User: The target is a transposase DDE domain-containing protein from Photobacterium.

Target sequence: MKQAASCYQAFFSAEDRFLNPHIVPGFEPDVIVDFIQSGLTLAGCYQSGTQMPNPLLQELFLRRVFFNLLQAINHRGHSRIFRRVCWDYLHCPLLALKKFYGNSEDGRRRFQRLQREIRQVQHSSGF

Starting minibinder: MSEYRAEDREIVKRLLVIWKESGPKDELIRLLERLAESSDDDPRKAARLRRLAQALASDGPEDAVDELDDDEFRLLVEVIVMLQPKIDRAARRQ

Folding the sequences together gives this model.
């Protein structure tokens, strides 16, 4: 099936727009939501119970969404509006990663590392 | 600042360990080589694809991941995404 390949193309395009320093004013939420949604959709292609489950690729793309948002929140070159919207939506990939890591001891440790990353960025960014 | 972290490289290393034991590693190398041949209009990309294929051809392809720069690593992930559906079809249908 071609669904993962087209999902990746959509995600790659959305990510390029998200990383573009010249976002049209007023379109920040649209760019950010499109990036998050396309990335979560791509990761979902690898979820257990799908046609091509691959937990390593699922984790990889969930983490890519999360850390791209986190980096943008901490990037002083972005507008306050862009950074704030990223902060307000950070819970979307975070919740998906919480579900992915589950309740195993290793999964809880990996999730706690993400929580530490958030606290560090919150301190440095002032949110 | 890279969109991938060190832990993301570890994820890909684990995938490569699995694939070298189950066979898709050779298919990954062949795909990299074919993509390099079809990228003559982009010599920099073609050179990166050939370097990736050479790096992964060793007995320890997972160790090569740490030597990749960020652009090479991103390209490797892209090619893995392209290959994954072909592996799943072959394993289930044949």
């Amino acid at each position: 099936m071609k669904q993962a390949a087209s999902c990746y193309q959509a995600f790659f395009s959305a990510e390029d727009r998200f990383l573009n320093p010249h976002i049209v004013p007023g379109f920040e939420p649209d760019v950010i939501v499109d990036f998050i949604q396309s990335g979560l959709t791509l990761a979902g292609c690898y979820q257990s119970g799908t046609q091509m489950p691959n937990p390593l690729l699922q984790e990889l793309f969930l983490r890519r969404v999360f850390f791209n948002l986190l980096q943008a929140i901490n990037h002083r070159g972005h507008s306050r509006i862009f950074r704030r919207v990223c902060w307000d939506y950070l819970h979307c990939p975070l919740l998906a990663l919480k579900k992915f890591y589950g309740n195993s001891e290793d999964g809880r440790r990996r999730f706690q590392r993400l929580q530490r990353e958030i606290r560090q960025v919150q301190h440095s960014s002032g949110f | 600042m890279s969109e991938y972290r060190a832990e993301d490289r570890e994820i890909v290393k684990r995938l490569l360990v699995i694939w070298k034991e189950s066979g898709p590693k050779d298919e990954l190398i062949r795909l990299l080589e074919r993509l390099a041949e079809s990228s003559d209009d982009d010599p920099r990309k073609a050179a990166r694809l050939r370097r990736l294929a050479q790096a992964l051809a060793s007995d320890g392809p997972e160790d090569a991941v740490d030597e990749l720069d960020d652009d090479e690593f991103r390209l490797l992930v892209e090619v893995i995404v392209m290959l994954q559906p072909k592996i799943d079809r072959a394993a289930r249908r044949q």

Expert: Every structure and binding effect here is a model prediction, with no experimental measurement behind it.

User: Round one is E78V. The binder's helical Glu78 rests against target Tyr8. What happens?

Expert: Predicted affinity rises. Val78 packs against target Phe12 instead, and a nonpolar side chain probably suits this aromatic patch better than a charged one. This becomes the current lead.

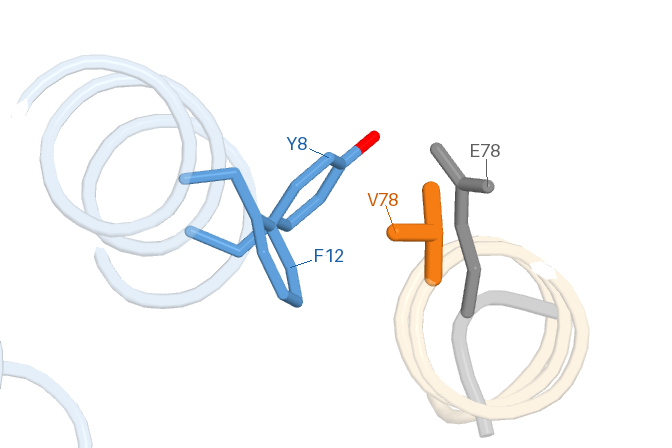
E78V beside target Tyr8 and Phe12, with the old side chain gray, the new one orange and the target's residues blue. In every panel, a dashed line is a polar contact in that particular model; the text counts only contacts that most of the models share.

User: Next is Y4W+V78L. The binder's loop residue Tyr4 touches and hydrogen-bonds to target Arg64, while Val78 meets target Phe12.

Expert: The pair is predicted to boost binding and is carried forward. Trp4 lies against target Leu60 and Arg64, and Leu78 reaches both Tyr8 and Phe12 on the target. Both may cover more nonpolar surface, though their contributions cannot be separated.

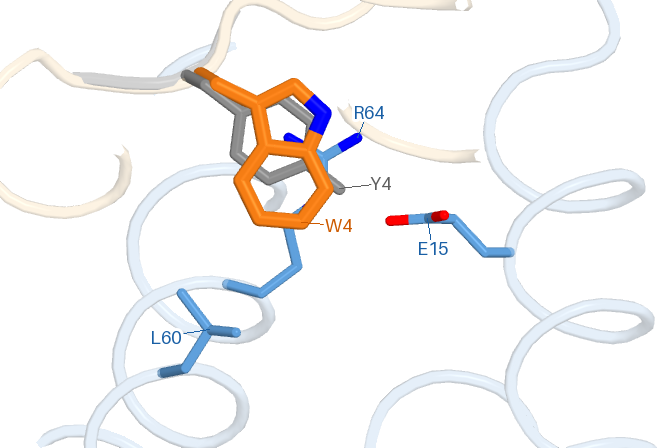
Y4W with target Glu15, Leu60 and Arg64.

User: What about E3Y? The backbone of binder Glu3 hydrogen-bonds to target Arg64 and Gln71.

Expert: Predicted affinity holds steady, so the current lead stays. Tyr3 keeps the backbone bond to Arg64 and packs against Gln71 instead of bonding to it, perhaps an even trade.

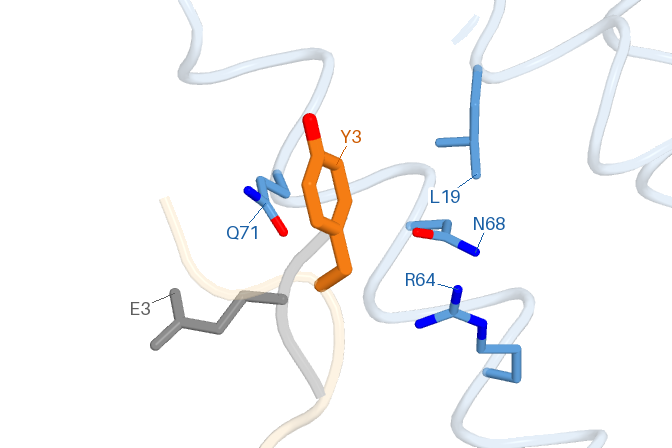
E3Y with target Leu19, Arg64, Asn68 and Gln71.

User: And I11E? Ile11, in the binder's first helix, sits against target Leu56, Glu59 and Leu60.

Expert: This is predicted to impair binding and is dropped. Glu11 only grazes target Leu56 and Arg110, and binder Glu7 loses its salt bridge to target Arg113. A carboxylate is probably a poor substitute beside two leucines and another acid.

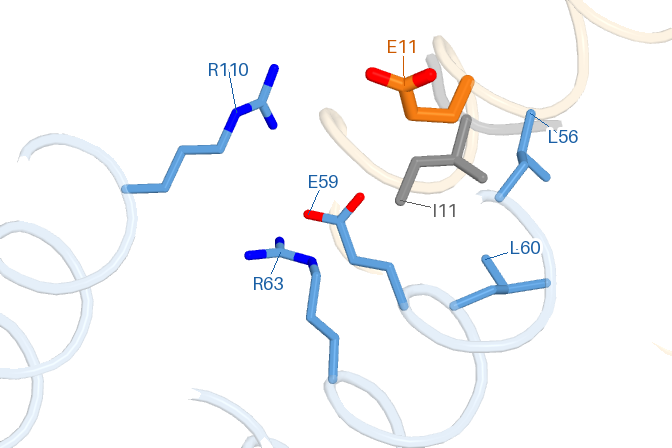
I11E with target Leu56, Glu59, Leu60, Arg63 and Arg110.

User: What does Q84A do? Binder Gln84 leans on target Leu57.

Expert: It leaves predicted binding about the same and is not kept. Ala84 just brushes target Tyr46, Met52 and Leu57, while binder Arg92 gains a hydrogen bond to the backbone of target Gln51. The glutamine seems dispensable.

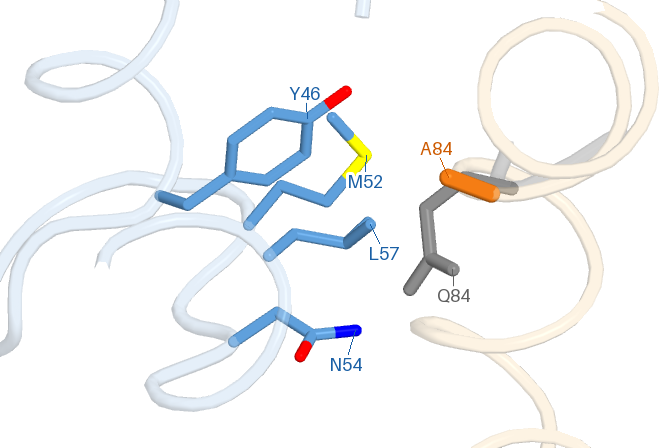
Q84A with target Tyr46, Met52, Asn54 and Leu57.

User: Now R5Q+D88H. Binder Arg5 contacts target Phe67 and forms a salt bridge with target Glu117. Binder Asp88 skims target Gln51 and Met52.

Expert: Predicted affinity hardly moves, and neither mutation is adopted. Gln5 keeps the Phe67 contact without the salt bridge, while His88 packs against Met52 and hydrogen-bonds to the Gln51 backbone. The changes could cancel, or both could be minor.

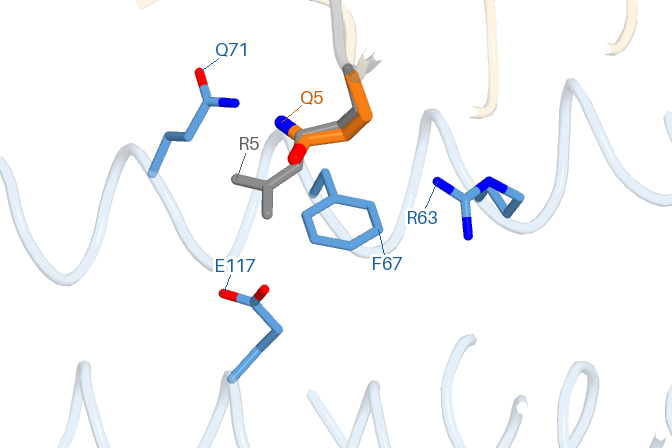
R5Q with target Arg63, Phe67, Gln71 and Glu117.

User: How does P85E fare? Binder Pro85 sits within a helix, touching target Met52.

Expert: The design is predicted to bind better and becomes the current lead. Glu85 rests against target Tyr8, and binder Arg92 against target Gln51. Proline lacks the backbone hydrogen that helices use for bonding, so removing it may matter as much as the new contacts.

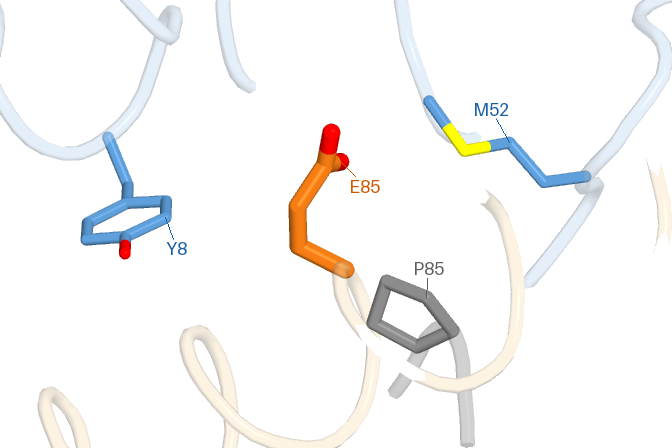
P85E with target Tyr8 and Met52.

User: Then R14K+K45V. Binder Arg14 touches target Leu56, near the similarly charged target Arg110. Binder Lys45 has no lasting target contact.

Expert: Predicted binding is essentially unchanged, so the current lead stands. Lys14 keeps both the Leu56 contact and the positive charge near Arg110, and Val45 stays off the interface. The target probably sees little difference.

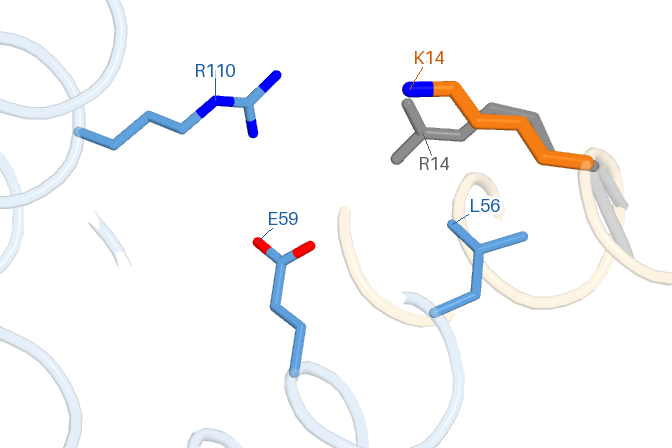
R14K with target Leu56, Glu59 and Arg110.

User: What about V77E? The binder's helical Val77 nestles against target Leu60 and Phe61.

Expert: Predicted affinity falls sharply, and the mutation is set aside. Glu77 still touches Leu60 and forms a salt bridge with target Arg64, but loses Phe61. The binder's loop also rearranges: Trp4 leaves Leu60, and Glu3 loses its backbone bonds. The salt bridge apparently cannot pay for placing a charge in this hydrophobic patch.

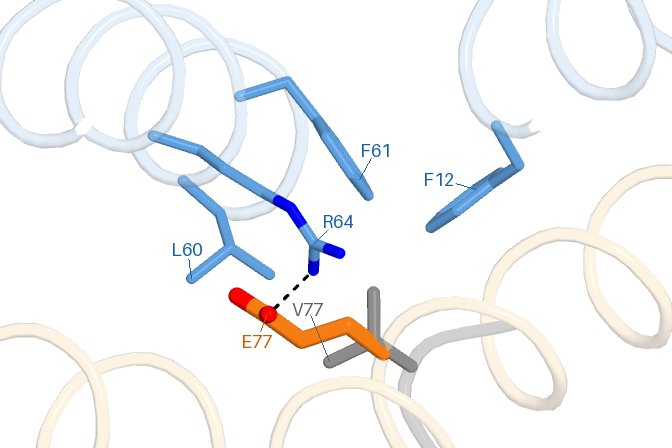
V77E with target Phe12, Leu60, Phe61 and Arg64.

User: And M82A? Binder Met82 lies against target Tyr8.

Expert: The design is predicted to bind about as well, leaving the current lead in place. Ala82 still reaches Tyr8, suggesting that the longer side chain adds little.

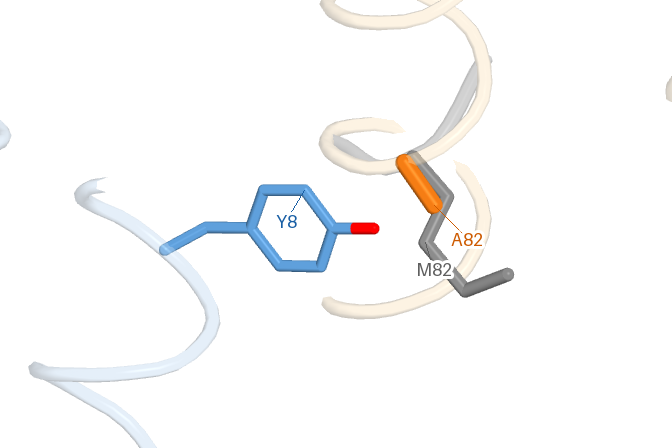
M82A with target Tyr8.

User: Next is R5F, replacing the binder arginine that touches target Phe67 and pairs with target Glu117.

Expert: It is predicted to diminish binding and is not kept. Phe5 contacts target Phe67 and Asn68, but binder Trp4 moves off target Leu60 and binder Glu3 loses its backbone bonds. The Glu117 salt bridge also disappears, but R5Q+D88H tolerates that, so the loop rearrangement is the likelier cause.

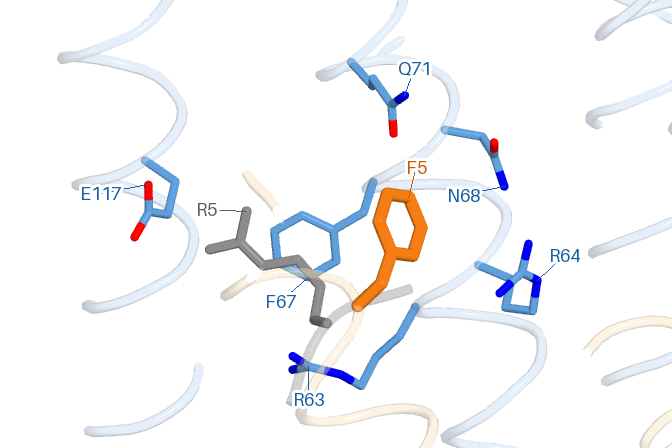
R5F with target Arg63, Arg64, Phe67, Asn68, Gln71 and Glu117.

User: What about Q54R+V77E? Binder Gln54 makes no steady contact with the target, and Val77 meets target Leu60 and Phe61.

Expert: This design is predicted to bind far worse and is discarded. Arg54 remains off the interface. Glu77 hydrogen-bonds to target Tyr8 and pairs with target Arg64, yet again loses Phe61. Since V77E alone behaves similarly, it probably explains the drop.

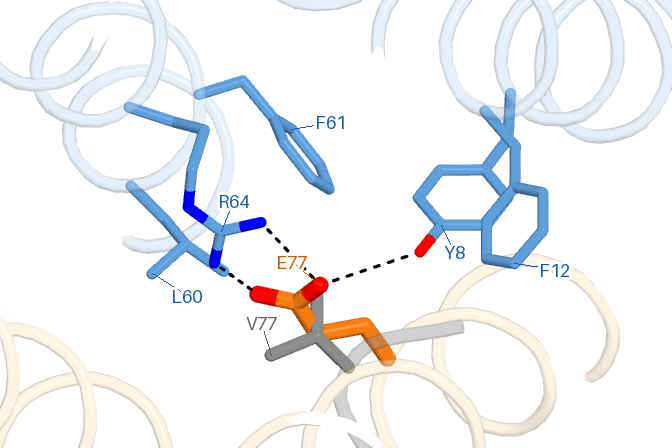
V77E with target Tyr8, Phe12, Leu60, Phe61 and Arg64.

User: And V77E+Q84N? Binder Val77 touches target Leu60 and Phe61, while in the current lead binder Gln84 hydrogen-bonds to target Asn54 and contacts target Leu57.

Expert: Predicted affinity falls, so neither is retained. Asn84 preserves both glutamine contacts, while Glu77 again exchanges Phe61 for target Tyr8 and Arg64, the probable source of the loss. The contacts do not explain why this drop is smaller than with V77E alone.

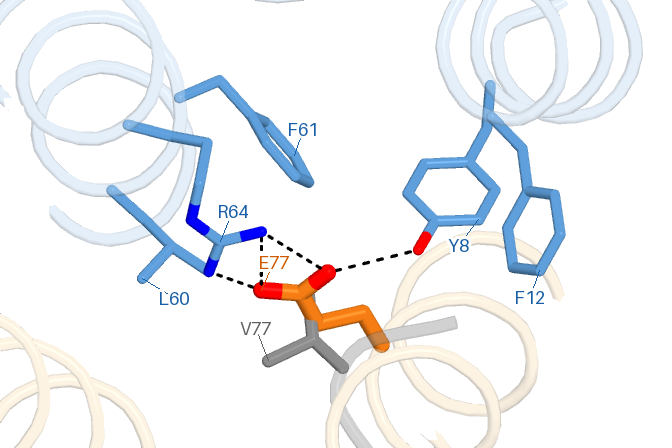
V77E, from the pairing with Q84N, among target Tyr8, Phe12, Leu60, Phe61 and Arg64.

User: Now F73Y+M82A. Binder Phe73 has no persistent target contact, and Met82 touches target Tyr8.

Expert: The pair is predicted to impair binding severely and is dropped. Tyr73 grazes target Leu60 and Arg64, Ala82 loses Tyr8, and binder Trp4 leaves Leu60. M82A alone is neutral, which points to F73Y or the combination. The added hydroxyl may disturb the packing around Leu60.

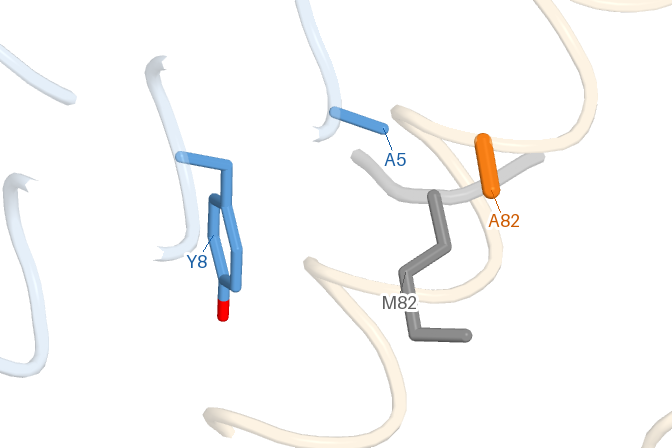
M82A with target Ala5 and Tyr8.

User: What does W4T do? Binder Trp4 lies across target Leu60 and Arg64.

Expert: Predicted affinity falls steeply, so tryptophan stays. The binder shifts on the target, and Thr4 touches target Phe67 instead. Binder Arg5 loses Phe67, and binder Glu3 loses its backbone bonds. A large aromatic side chain seems to anchor this loop in a way threonine cannot.

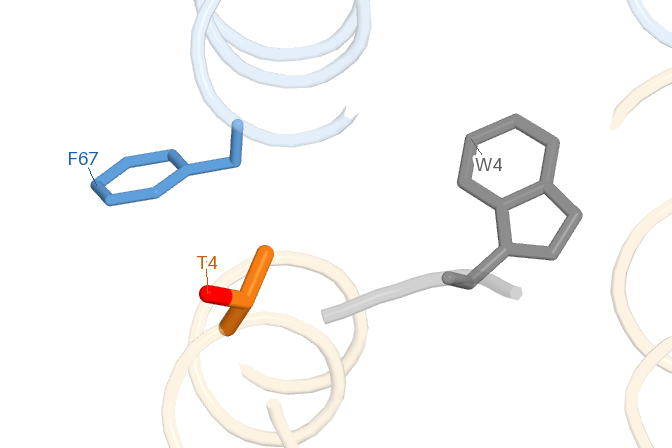
W4T with target Phe67, the old binder laid onto the new pose.

User: How about R14K+I80R? Binder Arg14 contacts target Leu56 near target Arg110, and binder Ile80 lightly touches target Leu57.

Expert: Together they are predicted to diminish binding and are not adopted. Lys14 keeps Leu56, Arg80 makes no stable target contact, and binder Trp4 slips off target Leu60. R14K is tolerated alongside K45V, so suspicion falls on I80R, which puts a charge near a leucine, though it is not tested alone.

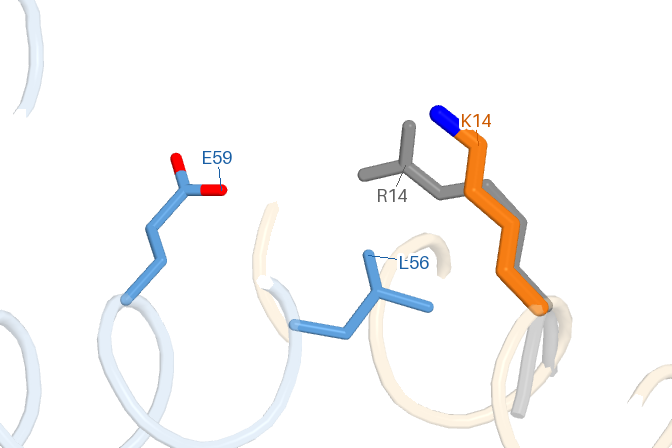
R14K with target Leu56 and Glu59.

User: And R89K? Binder Arg89 has no steady partner on the target.

Expert: Predicted affinity is roughly level, and the current lead remains. Lys89 only brushes target Gln3, as might be expected of a conservative swap at the interface's edge.

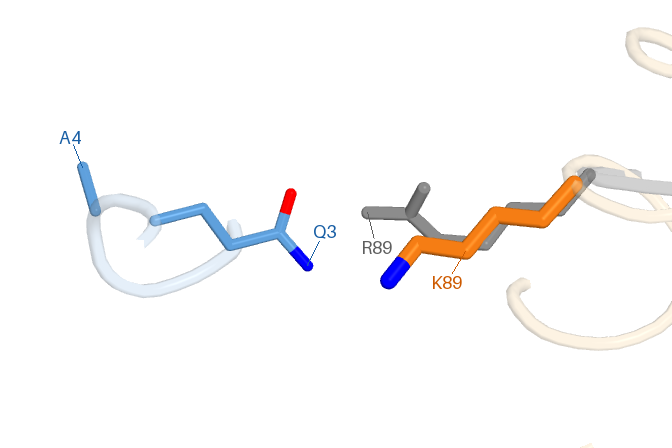
R89K with target Gln3 and Ala4.

User: What about E3I? Binder Glu3 hydrogen-bonds through its backbone to target Arg64 and Gln71.

Expert: The design is predicted to bind worse, so glutamate stays. Ile3 packs against target Arg64, Phe67, Asn68 and Gln71, but both backbone bonds vanish and binder Trp4 loses target Leu60. The neutral E3Y keeps the Arg64 bond and the Trp4 contact, suggesting that loop placement matters more than extra packing.

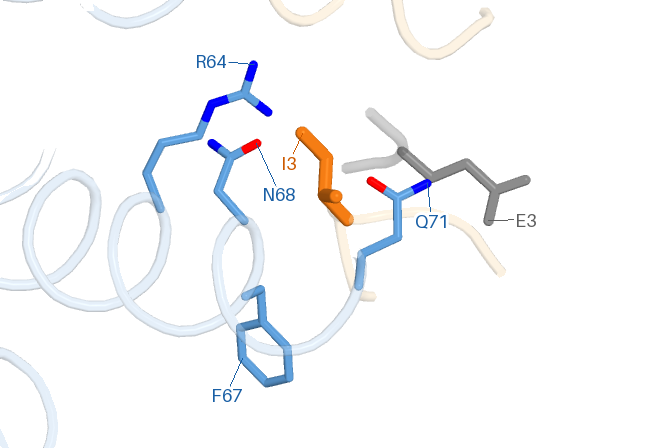
E3I with target Arg64, Phe67, Asn68 and Gln71.

User: Which design comes out best overall?

Expert: The one from round seven, carrying Y4W+E78L+P85E relative to the start. It is predicted to bind far better than the starting design, with a confidently modelled interface.

Final sequence: MSEWRAEDREIVKRLLVIWKESGPKDELIRLLERLAESSDDDPRKAARLRRLAQALASDGPEDAVDELDDDEFRLLVLVIVMLQEKIDRAARRQ

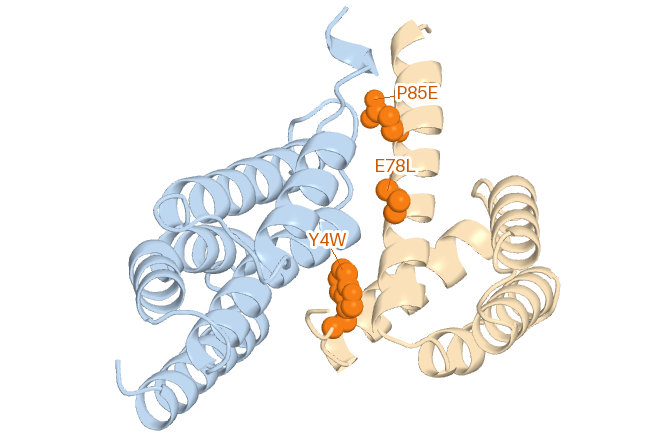
The whole final complex, target pale blue and binder pale orange, with side chains that differ from the start as orange spheres.

User: What does this target want from a binder?

Expert: The predictions favor nonpolar side chains over the target's hydrophobic patches. Binder Ile11 covers target Leu56 and Leu60, binder Val77 covers target Leu60 and Phe61, and binder Leu78 covers target Tyr8 and Phe12. The binder's Val12, Leu15 and Val81 extend this surface, though they are not varied.

They also favor a large aromatic residue at binder position 4, against target Leu60 and Arg64, with the backbone of position 3 free to hydrogen-bond to Arg64. At binder position 85, glutamate is preferred to proline. Untested salt bridges border the core, linking binder Glu7 and Asp8 to target Arg63, and binder Arg74 to target Glu15 and Asp16. Binder positions 82, 84 and 89 appear more forgiving.

The predictions argue against glutamate at binder positions 11 and 77, threonine at 4, and loop mutations such as E3I and R5F that add contacts while displacing Trp4. With less certainty, they also disfavor tyrosine at 73 and arginine at 80.